Changes to an antibody Fv modelled against a DUF503 domain-containing protein

The target is a DUF503 domain-containing protein from Syntrophomonadaceae: MYVIYGHCELFLPYAANLKDKRMVIRSILDRLKKRINISALEIKYQDLWQRSMLGFAAVAASQTDLNLIREAVRSTLDLHLSEAEIIGLNFDIIPIISD

The starting Fv, numbered sequentially along each chain, is: VH: QVQLVQSGAEVKKPGSSVKVSCKASGGTSNRQAVSWVRQAPGQGLEWMGWIILKYRSTNYAQKFQGRVIITADESSNTAYMELNSLKSEDTAVYYCAKEPYDDDDDDPDYDFGAFAIWGQGTMVTVSS VL: DIVLTQTPLSLPVSLGDQASISCRSSQSYSPVFPGNGIHWYLQKPGQSPKLLIYKISERFSGVPDRFSGSGSGTDFTLKISRVEAEDLGVYFCSQETPAFRLTFGAGTKLELK

The predicted pose of the binder on its target:
């Protein structure tokens, strides 16, 4: 069993104010949380129009689960590429004691 | 009430192209996908691809890659599916479909690919 | 890519019977990715498909409670507790990949004996 966590840094080239940015970030976060059993939120650059860092964490029972989570996170971010470019996407894994 | 209204039936010759329209009316979100699904006579449903109007991003089923072009006109809230190099096997009813609208903070529980809203279908007949 | 195998392909019933339709996926479902859950549709002759069940077990608005969905792993089931005439038609399951690609099963025809 595992905890998978990480962050994604985004560049929003077309955001003209904080409202524009927040609409895009909310759309990404809402879609992530609907598709994946995951905790996700903006963790950095909340006051910048054209930058964001999203943090996320999830529990995984297997290597198959880890692969599903990584793929689903990446694919959901890719869906929004016209509004938010992925500067970096990083995952880390912590093994936890199985029963 | 959200409705998807499609263009009328078409009869085409092999080797030609067809372009089917799908106009959404009522409450809609341009950040949701419009999918195209076809059904040959007596056969099952076959997903062809989708477009998200706001992003103009598309995804095509591998079977149709290179032959299908899905486009949109955001101002008229209309999606289009163009299928090229038609063959008799392309005779089918073509549907557009979408998930329920997703602009309510305390709704929805629906996922991408849960098609609650379907067009009436467009029969395309390919005959020599 | 996902392959969905529906069984049976034809299910003859009498009105009032309980009916059970199976959908088997080539990809194992995991609770970590609920977006991979099976959806169920009914198509009546000459009509567009109608959504019945989404995310394995959630009934869509207006769907009678005689319809229920269940399953885990690769095996999913749609049950009708008491078949009515309006339930006759072809049932399709569907599933999406993490990459937003969709697949339909071949269908199960629910018909009178």
């Amino acid at each position: 069993m595992y905890v998978i966590y990480g962050h994604c840094e985004l560049f929003l080239p077309y955001a003209a104010n904080l409202k524009d940015k927040r609409m895009v970030i909310r759309s990404i976060l809402d879609r992530l949380k609907k598709r994946i059993n995951i905790s996700a939120l903006e963790i950095k650059y909340q006051d910048l129009w054209q930058r964001s860092m999203l943090g996320f964490a999830a529990v995984a029972a297997s290597q198959t689960d880890l692969n599903l989570i990584r793929e689903a996170v990446r694919s959901t971010l890719d869906l929004h590429l016209s509004e938010a470019e992925i500067i970096g996407l990083n995952f880390d894994i912590i093994p936890i004691i199985s029963d | 009430q959200v409705q998807l209204v499609q263009s009328g039936a078409e009869v085409k010759k092999p080797g030609s192209s067809v372009k089917v329209s799908c106009k959404a009316s009522g409450g809609t979100s341009n950040r949701q996908a419009v999918s195209w699904v076809r059904q040959a006579p007596g056969q099952g449903l076959e997903w062809m691809g989708w477009i998200i109007l706001k992003y103009r991003s598309t995804n095509y089923a591998q079977k149709f890659q290179g032959r299908v072009i899905i486009t949109a006109d955001e101002s008229s809230n209309t999606a289009y599916m163009e299928l090229n190099s038609l063959k008799s096997e392309d005779t089918a009813v073509y549907y557009c479909a979408k998930e329920p609208y997703d602009d309510d903070d305390d709704d929805p529980d629906y996922d991408f690919g849960a098609f609650a809203i379907w067009g009436q279908g467009t029969m395309v007949t390919v005959s020599s | 890519d996902i392959v969905l195998t529906q069984t049976p392909l034809s299910l003859p019933v009498s009105l009032g019977d309980q009916a059970s339709i199976s959908c088997r996926s080539s990809q194992s479902y995991s609770p970590v990715f609920p977006g991979n859950g099976i959806h169920w549709y009914l198509q009546k002759p000459g009509q567009s498909p109608k959504l019945l069940i989404y995310k394995i077990s959630e009934r869509f608005s207006g769907v009678p409670d005689r319809f229920s969905g269940s399953g885990s792993g690769t095996d999913f089931t749609l049950k009708i507790s008491r078949v009515e005439a309006e339930d006759l038609g072809v049932y399709f399951c569907s599933q999406e990949t993490p990459a937003f690609r969709l697949t339909f099963g071949a269908g199960t025809k629910l018909e009178l004996k």

All structures and binding outcomes here come from computation, and none is measured.

The first step, light-chain F100K, gives essentially no change in predicted affinity. Phe100, in CDR-L3, packs against target Arg35, Ser75, Thr76 and Leu79. Lysine keeps only the Arg35 and Leu79 contacts and brings its positive charge near target Arg31. Heavy-chain Asp111 gains salt bridges to both target arginines, which may offset the losses. The starting design remains the current lead.

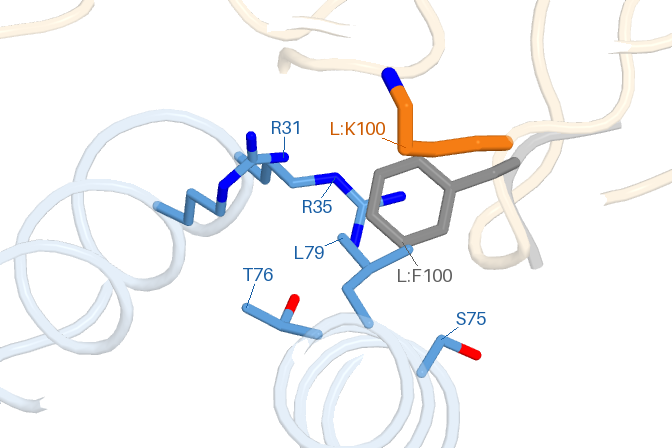
Light-chain F100K near target Arg31, Arg35 and Leu79, with the old side chain gray, the new one orange and target residues blue. In every panel, a dashed line is a polar contact in that particular model; the text goes by what most predictions agree on, which may be fewer bonds.

With light-chain P31A and V32W, predicted binding gets much worse. Position 31 of CDR-L1 only grazes target Asn37 either way. Val32 shares a backbone hydrogen bond with Asn37 and rests on target Asp65 and Ile69. Tryptophan keeps these and reaches target Ile36 and Leu68, but light-chain Phe33 and Pro98 lose packing on the target helix. The large ring may displace its neighbours, although the two changes are not tested separately.

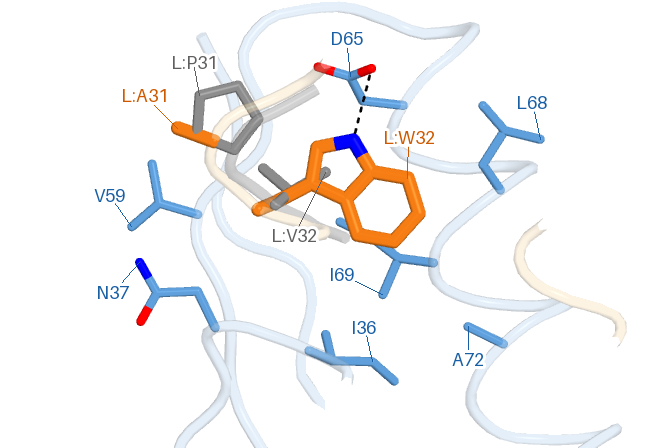
Light-chain V32W and P31A near target Asn37, Asp65, Leu68 and Ile69.

Once heavy-chain F112W and light-chain P98Q are made, the binder is expected to grip more loosely than the current lead. Trp112, in CDR-H3, gains packing on target Lys34. In CDR-L3, Gln98 lacks the proline's backbone hydrogen bonds to target Arg35 and Ser75 and its packing on target Glu71. CDR-L1 also loses contacts with Arg35, so a weaker hold on that arginine is a plausible cause.

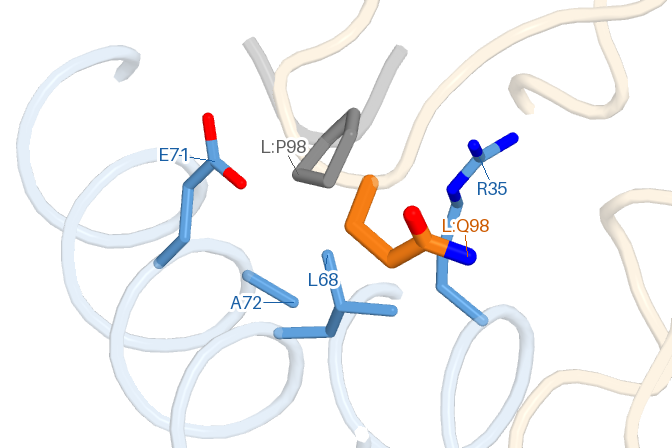
Light-chain P98Q near target Arg35, Leu68, Glu71 and Ala72.

Edited by heavy-chain Y55F and Y110H and light-chain P34F, the binder is predicted to bind less strongly. Removing the Tyr55 hydroxyl in CDR-H2 ends its hydrogen bonds to target His80 and Glu83, though packing persists and the backbone bonds to target Ser82. His110 loses a faint contact with target Lys34. Phe34 spreads along target Lys34 to Asn37 and takes over a backbone bond to Arg35 from light-chain Gly35. No single change can be blamed.

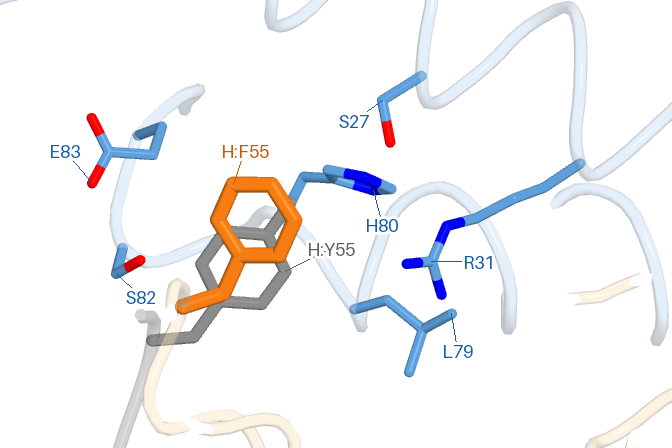
Heavy-chain Y55F near target His80, Ser82 and Glu83.

For the heavy-chain R31V variant, modelled binding deteriorates. This CDR-H1 arginine forms a salt bridge with target Glu83, and its backbone hydrogen bonds to target Arg31. Valine, short and uncharged, makes no lasting contact. With nothing else changed, the result suggests that the arginine's reach and charge matter.

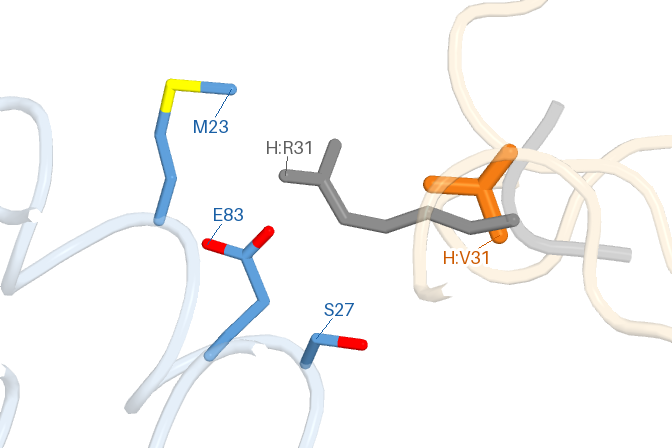
Heavy-chain R31V near target Met23, Ser27 and Glu83.

Heavy-chain Y110W with light-chain P98Y brings a large decline in predicted binding. The complex cannot be modelled reliably, so the new contacts are unknown. Tyr110 only brushes the target, whereas Pro98 lies against target Leu68, Glu71 and Ala72, where a tyrosine ring may be too bulky.

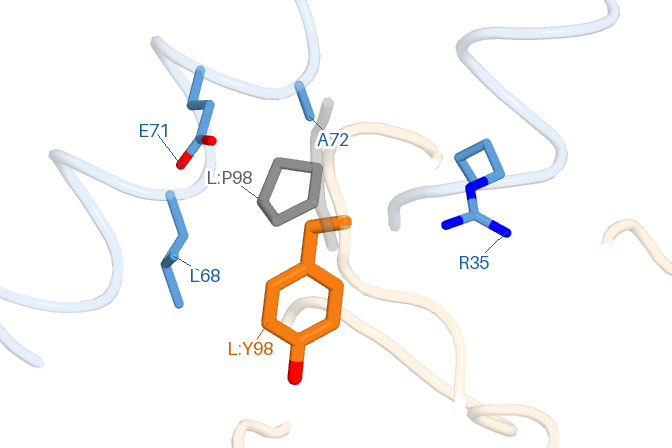
Light-chain P98Y near target Arg35, Leu68, Glu71 and Ala72.

The variant combining heavy-chain E99R with light-chain S30N and F100L shows a large loss in computed affinity, again without a dependable binding position. The changes alter Ser30, which hydrogen bonds to target Asp65, and the well-packed Phe100, and they reverse a charge near target Arg31. Repulsion there is possible, but no contacts are available to show it.

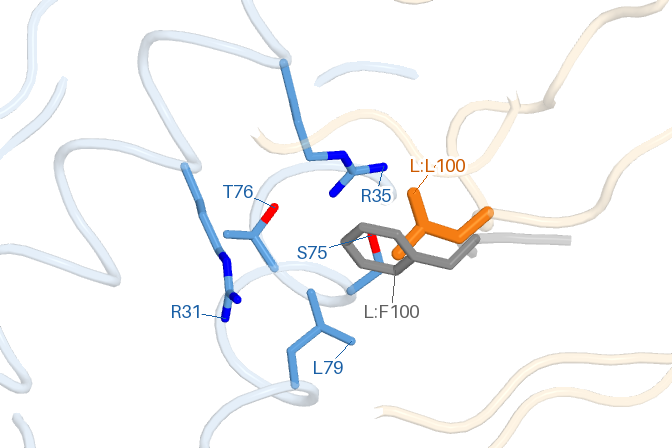
Light-chain F100L near target Arg35, Ser75, Thr76 and Leu79.

With light-chain V32I alone, predicted binding gets much worse. Isoleucine retains the backbone bond to target Asn37 and the packing on target Asp65 and Ile69, and CDR-H3 even gains contacts. The contacts do not explain the loss. Together with the tryptophan variant, it suggests little room for anything larger than valine.

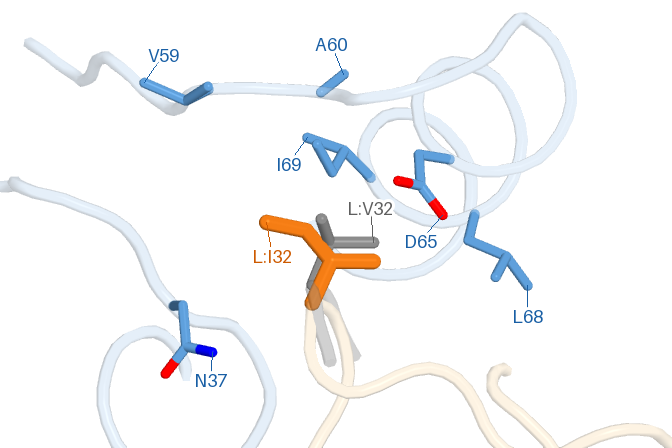
Light-chain V32I near target Asn37, Asp65 and Ile69.

After heavy-chain R31L and F112R and light-chain F100Y, the expected grip is far looser than that of the current lead. Leu31 loses the salt bridge to target Glu83, and Arg112 finds no stable partner. Tyr100 hydrogen bonds to target Arg35 but leaves target Thr76 and Leu79, while light-chain Pro34 loses its packing. The result agrees with the cost of R31V, although the other changes may add to it.

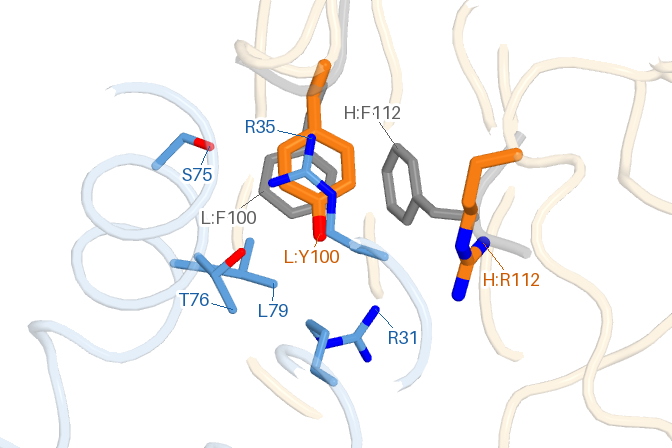
Light-chain F100Y and heavy-chain F112R near target Arg31, Arg35 and Leu79.

Carrying light-chain S30G, F33L and E96G, the binder is predicted to bind far less strongly, and no trustworthy complex emerges. The glycines remove the side chains that hydrogen bond to target Asp65 and pair with target Arg35, and leucine replaces a ring packed on target Arg35 and Ala72. Glycine may also make both loops more flexible.

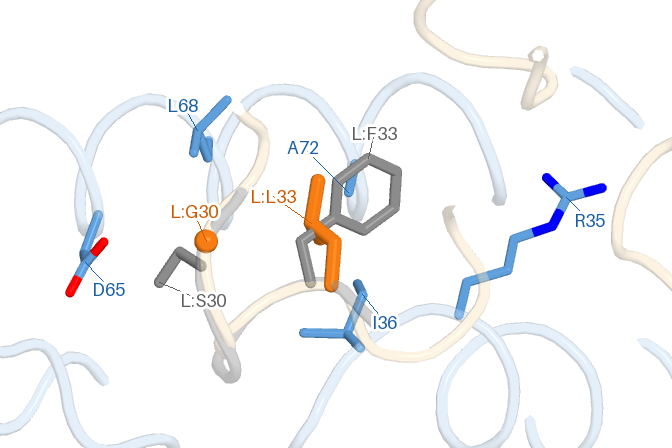
Light-chain F33L and S30G near target Arg35, Asp65 and Ala72.

For heavy-chain I52V with light-chain F100G, computed binding deteriorates. Both original side chains pack on target Leu79, and neither replacement reaches it. Gly100 also gives up target Ser75 and Thr76 and hardly meets target Arg35. Lysine at position 100 keeps its packing on Leu79 and Arg35 and is tolerated, so uncovering these residues may be the cost.

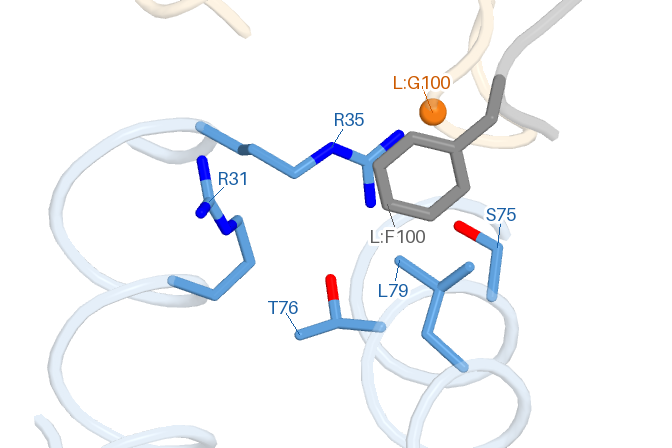
Light-chain F100G near target Arg35, Ser75, Thr76 and Leu79.

Introducing heavy-chain Y55W and light-chain V32A yields an improvement in predicted binding, and this variant becomes the current lead. Trp55 trades the tyrosine's hydrogen bonds for broader packing that adds target Met23, Val24 and Ser27, plus a backbone bond to target Ser82. Ala32 keeps its bond to target Asn37, and neighbouring light-chain Phe33 gains target Ile36 and Leu68. Heavy-chain Glu99 also forms a salt bridge with target Arg31. The gain fits a preference for a small residue at light-chain 32, but neither change is isolated.

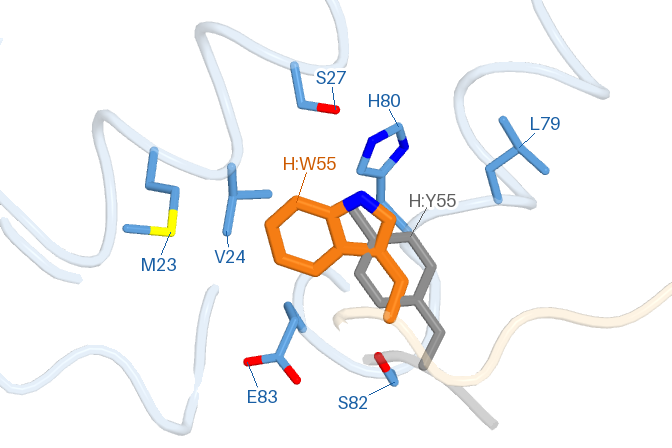
Heavy-chain Y55W near target Met23, Val24, Ser27, His80 and Glu83.

Heavy-chain R31P and Y110K with light-chain P34R, applied to this new lead, give a large loss in predicted affinity. Pro31 loses packing on target Met23 and the backbone bond to target Arg31, since proline has no amide hydrogen to donate, or perhaps because the loop shifts. Lys110 gives up packing on target Asp30 and Arg31. Arg34 gains hydrogen bonds along target Lys33 to Asn37, but CDR-L3 loses its backbone bonds to target Arg35. Added positive charge may suit this basic stretch poorly.

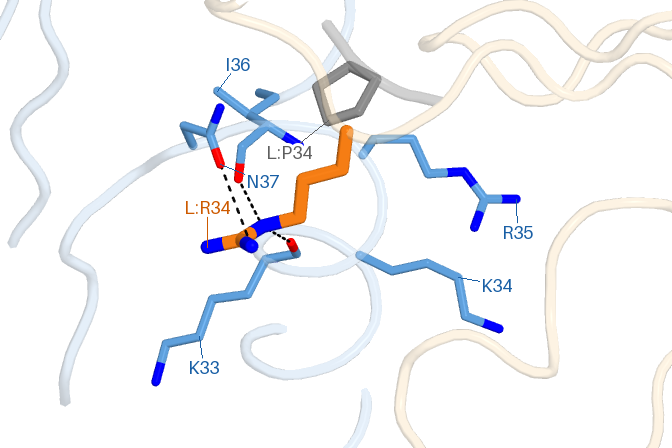
Light-chain P34R near target Lys33, Lys34, Arg35, Ile36 and Asn37.

With heavy-chain W55L, modelled binding gets better, and the change is carried forward. Leucine leaves target Met23, Val24 and Ser27 but packs on target Leu79, keeping target His80 and Glu83 and the backbone bond to target Ser82. The salt bridge from heavy-chain Arg31 to Glu83, absent with tryptophan, returns, while that of heavy-chain Glu99 is lost. The smaller side chain may fit the end of this helix while leaving room for the arginine.

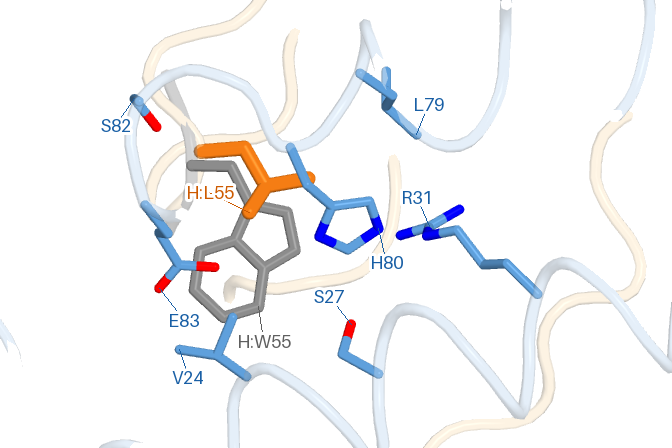
Heavy-chain W55L near target Leu79, His80, Ser82 and Glu83.

Once light-chain F33L is made on its own, the binder is expected to hold the target more loosely than the current lead does. Phe33 spans target Arg35, Ile36 and Ala72. Leucine keeps Ala72 and shifts to target Leu68 and Ile69, and light-chain Lys55 loses a hydrogen bond to the backbone of target Lys34. The ring appears better able to bridge the target's loop and helix.

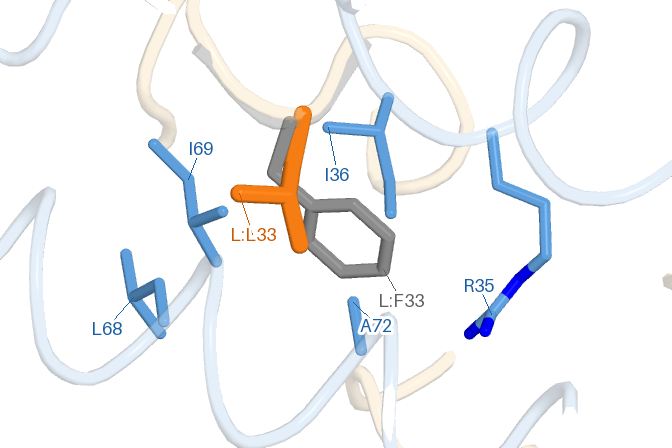
Light-chain F33L near target Arg35, Ile36, Leu68, Ile69 and Ala72.

Edited by heavy-chain N30S and light-chain N36L and P98V, the binder is predicted to bind more strongly, and all three changes are kept. Heavy-chain position 30 makes no stable contact before or after. Leu36 adds packing on target Arg35, whose long side chain offers a nonpolar surface. Val98 loses the backbone bond to target Ser75 but keeps the one to Arg35, and adds target Leu68 to its packing on target Glu71 and Ala72. Light-chain Tyr29 also reaches Leu68, while light-chain Ala32 loses its packing and Phe33 leaves Arg35. The light-chain changes are the likelier contributors, though their shares are unknown.

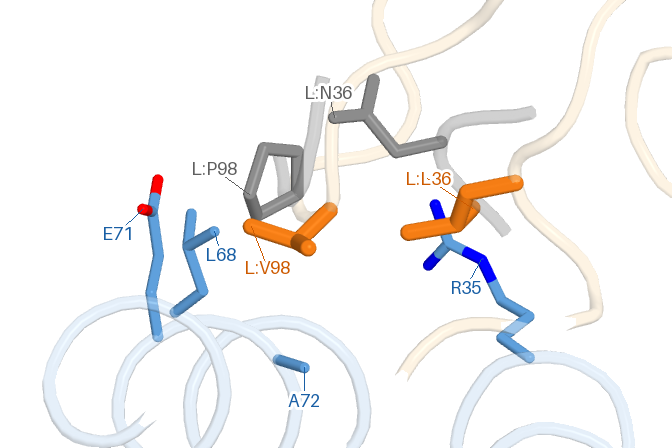
Light-chain P98V and N36L near target Arg35, Leu68, Glu71 and Ala72.

This variant is the best overall, with a confidently modelled interface and far better predicted binding than the start. It carries heavy-chain N30S and Y55L and light-chain V32A, N36L and P98V.

Its sequence is: VH: QVQLVQSGAEVKKPGSSVKVSCKASGGTSSRQAVSWVRQAPGQGLEWMGWIILKLRSTNYAQKFQGRVIITADESSNTAYMELNSLKSEDTAVYYCAKEPYDDDDDDPDYDFGAFAIWGQGTMVTVSS VL: DIVLTQTPLSLPVSLGDQASISCRSSQSYSPAFPGLGIHWYLQKPGQSPKLLIYKISERFSGVPDRFSGSGSGTDFTLKISRVEAEDLGVYFCSQETVAFRLTFGAGTKLELK

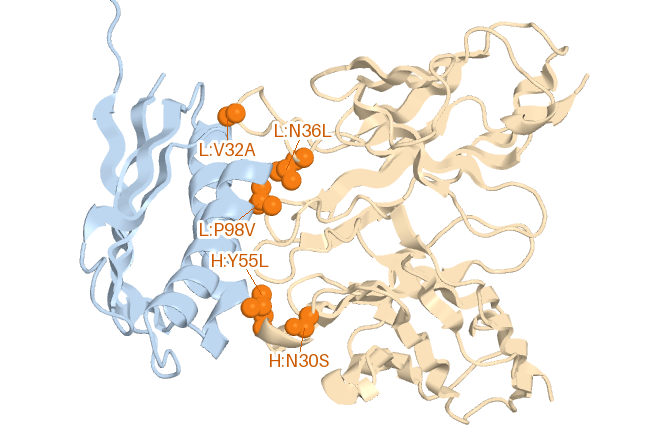
The whole final complex, with the target pale blue, the binder pale orange and side chains that differ from the start as orange spheres.

The predictions favor a light chain that surrounds target Arg35 and covers the helix face from target Asp65 to Leu79. Light-chain Ala32, Gly35, Thr97 and Val98 supply backbone hydrogen bonds to target Asn37 and Arg35, Leu36 packs on Arg35, and Ser30 bonds to Asp65. Light-chain position 32 appears to need a small side chain, 33 an aromatic ring, 98 a compact nonpolar residue, and 100 one that reaches both Arg35 and Leu79, as phenylalanine does.

On the heavy chain, the predictions favor Arg31 opposite target Glu83, and Trp50, Ile52 and Leu55 around target Leu79, with leucine preferred to tryptophan at 55. Asp109 and Asp111 pair with target Lys34, and Tyr110 packs on target Asp30 and Arg31. The clearest changes to avoid are enlarging light-chain 32, replacing light-chain Phe33 with leucine and removing heavy-chain Arg31. Glutamine or tyrosine at light-chain 98, glycine at light-chain 100 and arginines added near the target's basic residues also fare poorly, though only in combination with other changes. Extra contacts alone do not reliably improve predicted binding.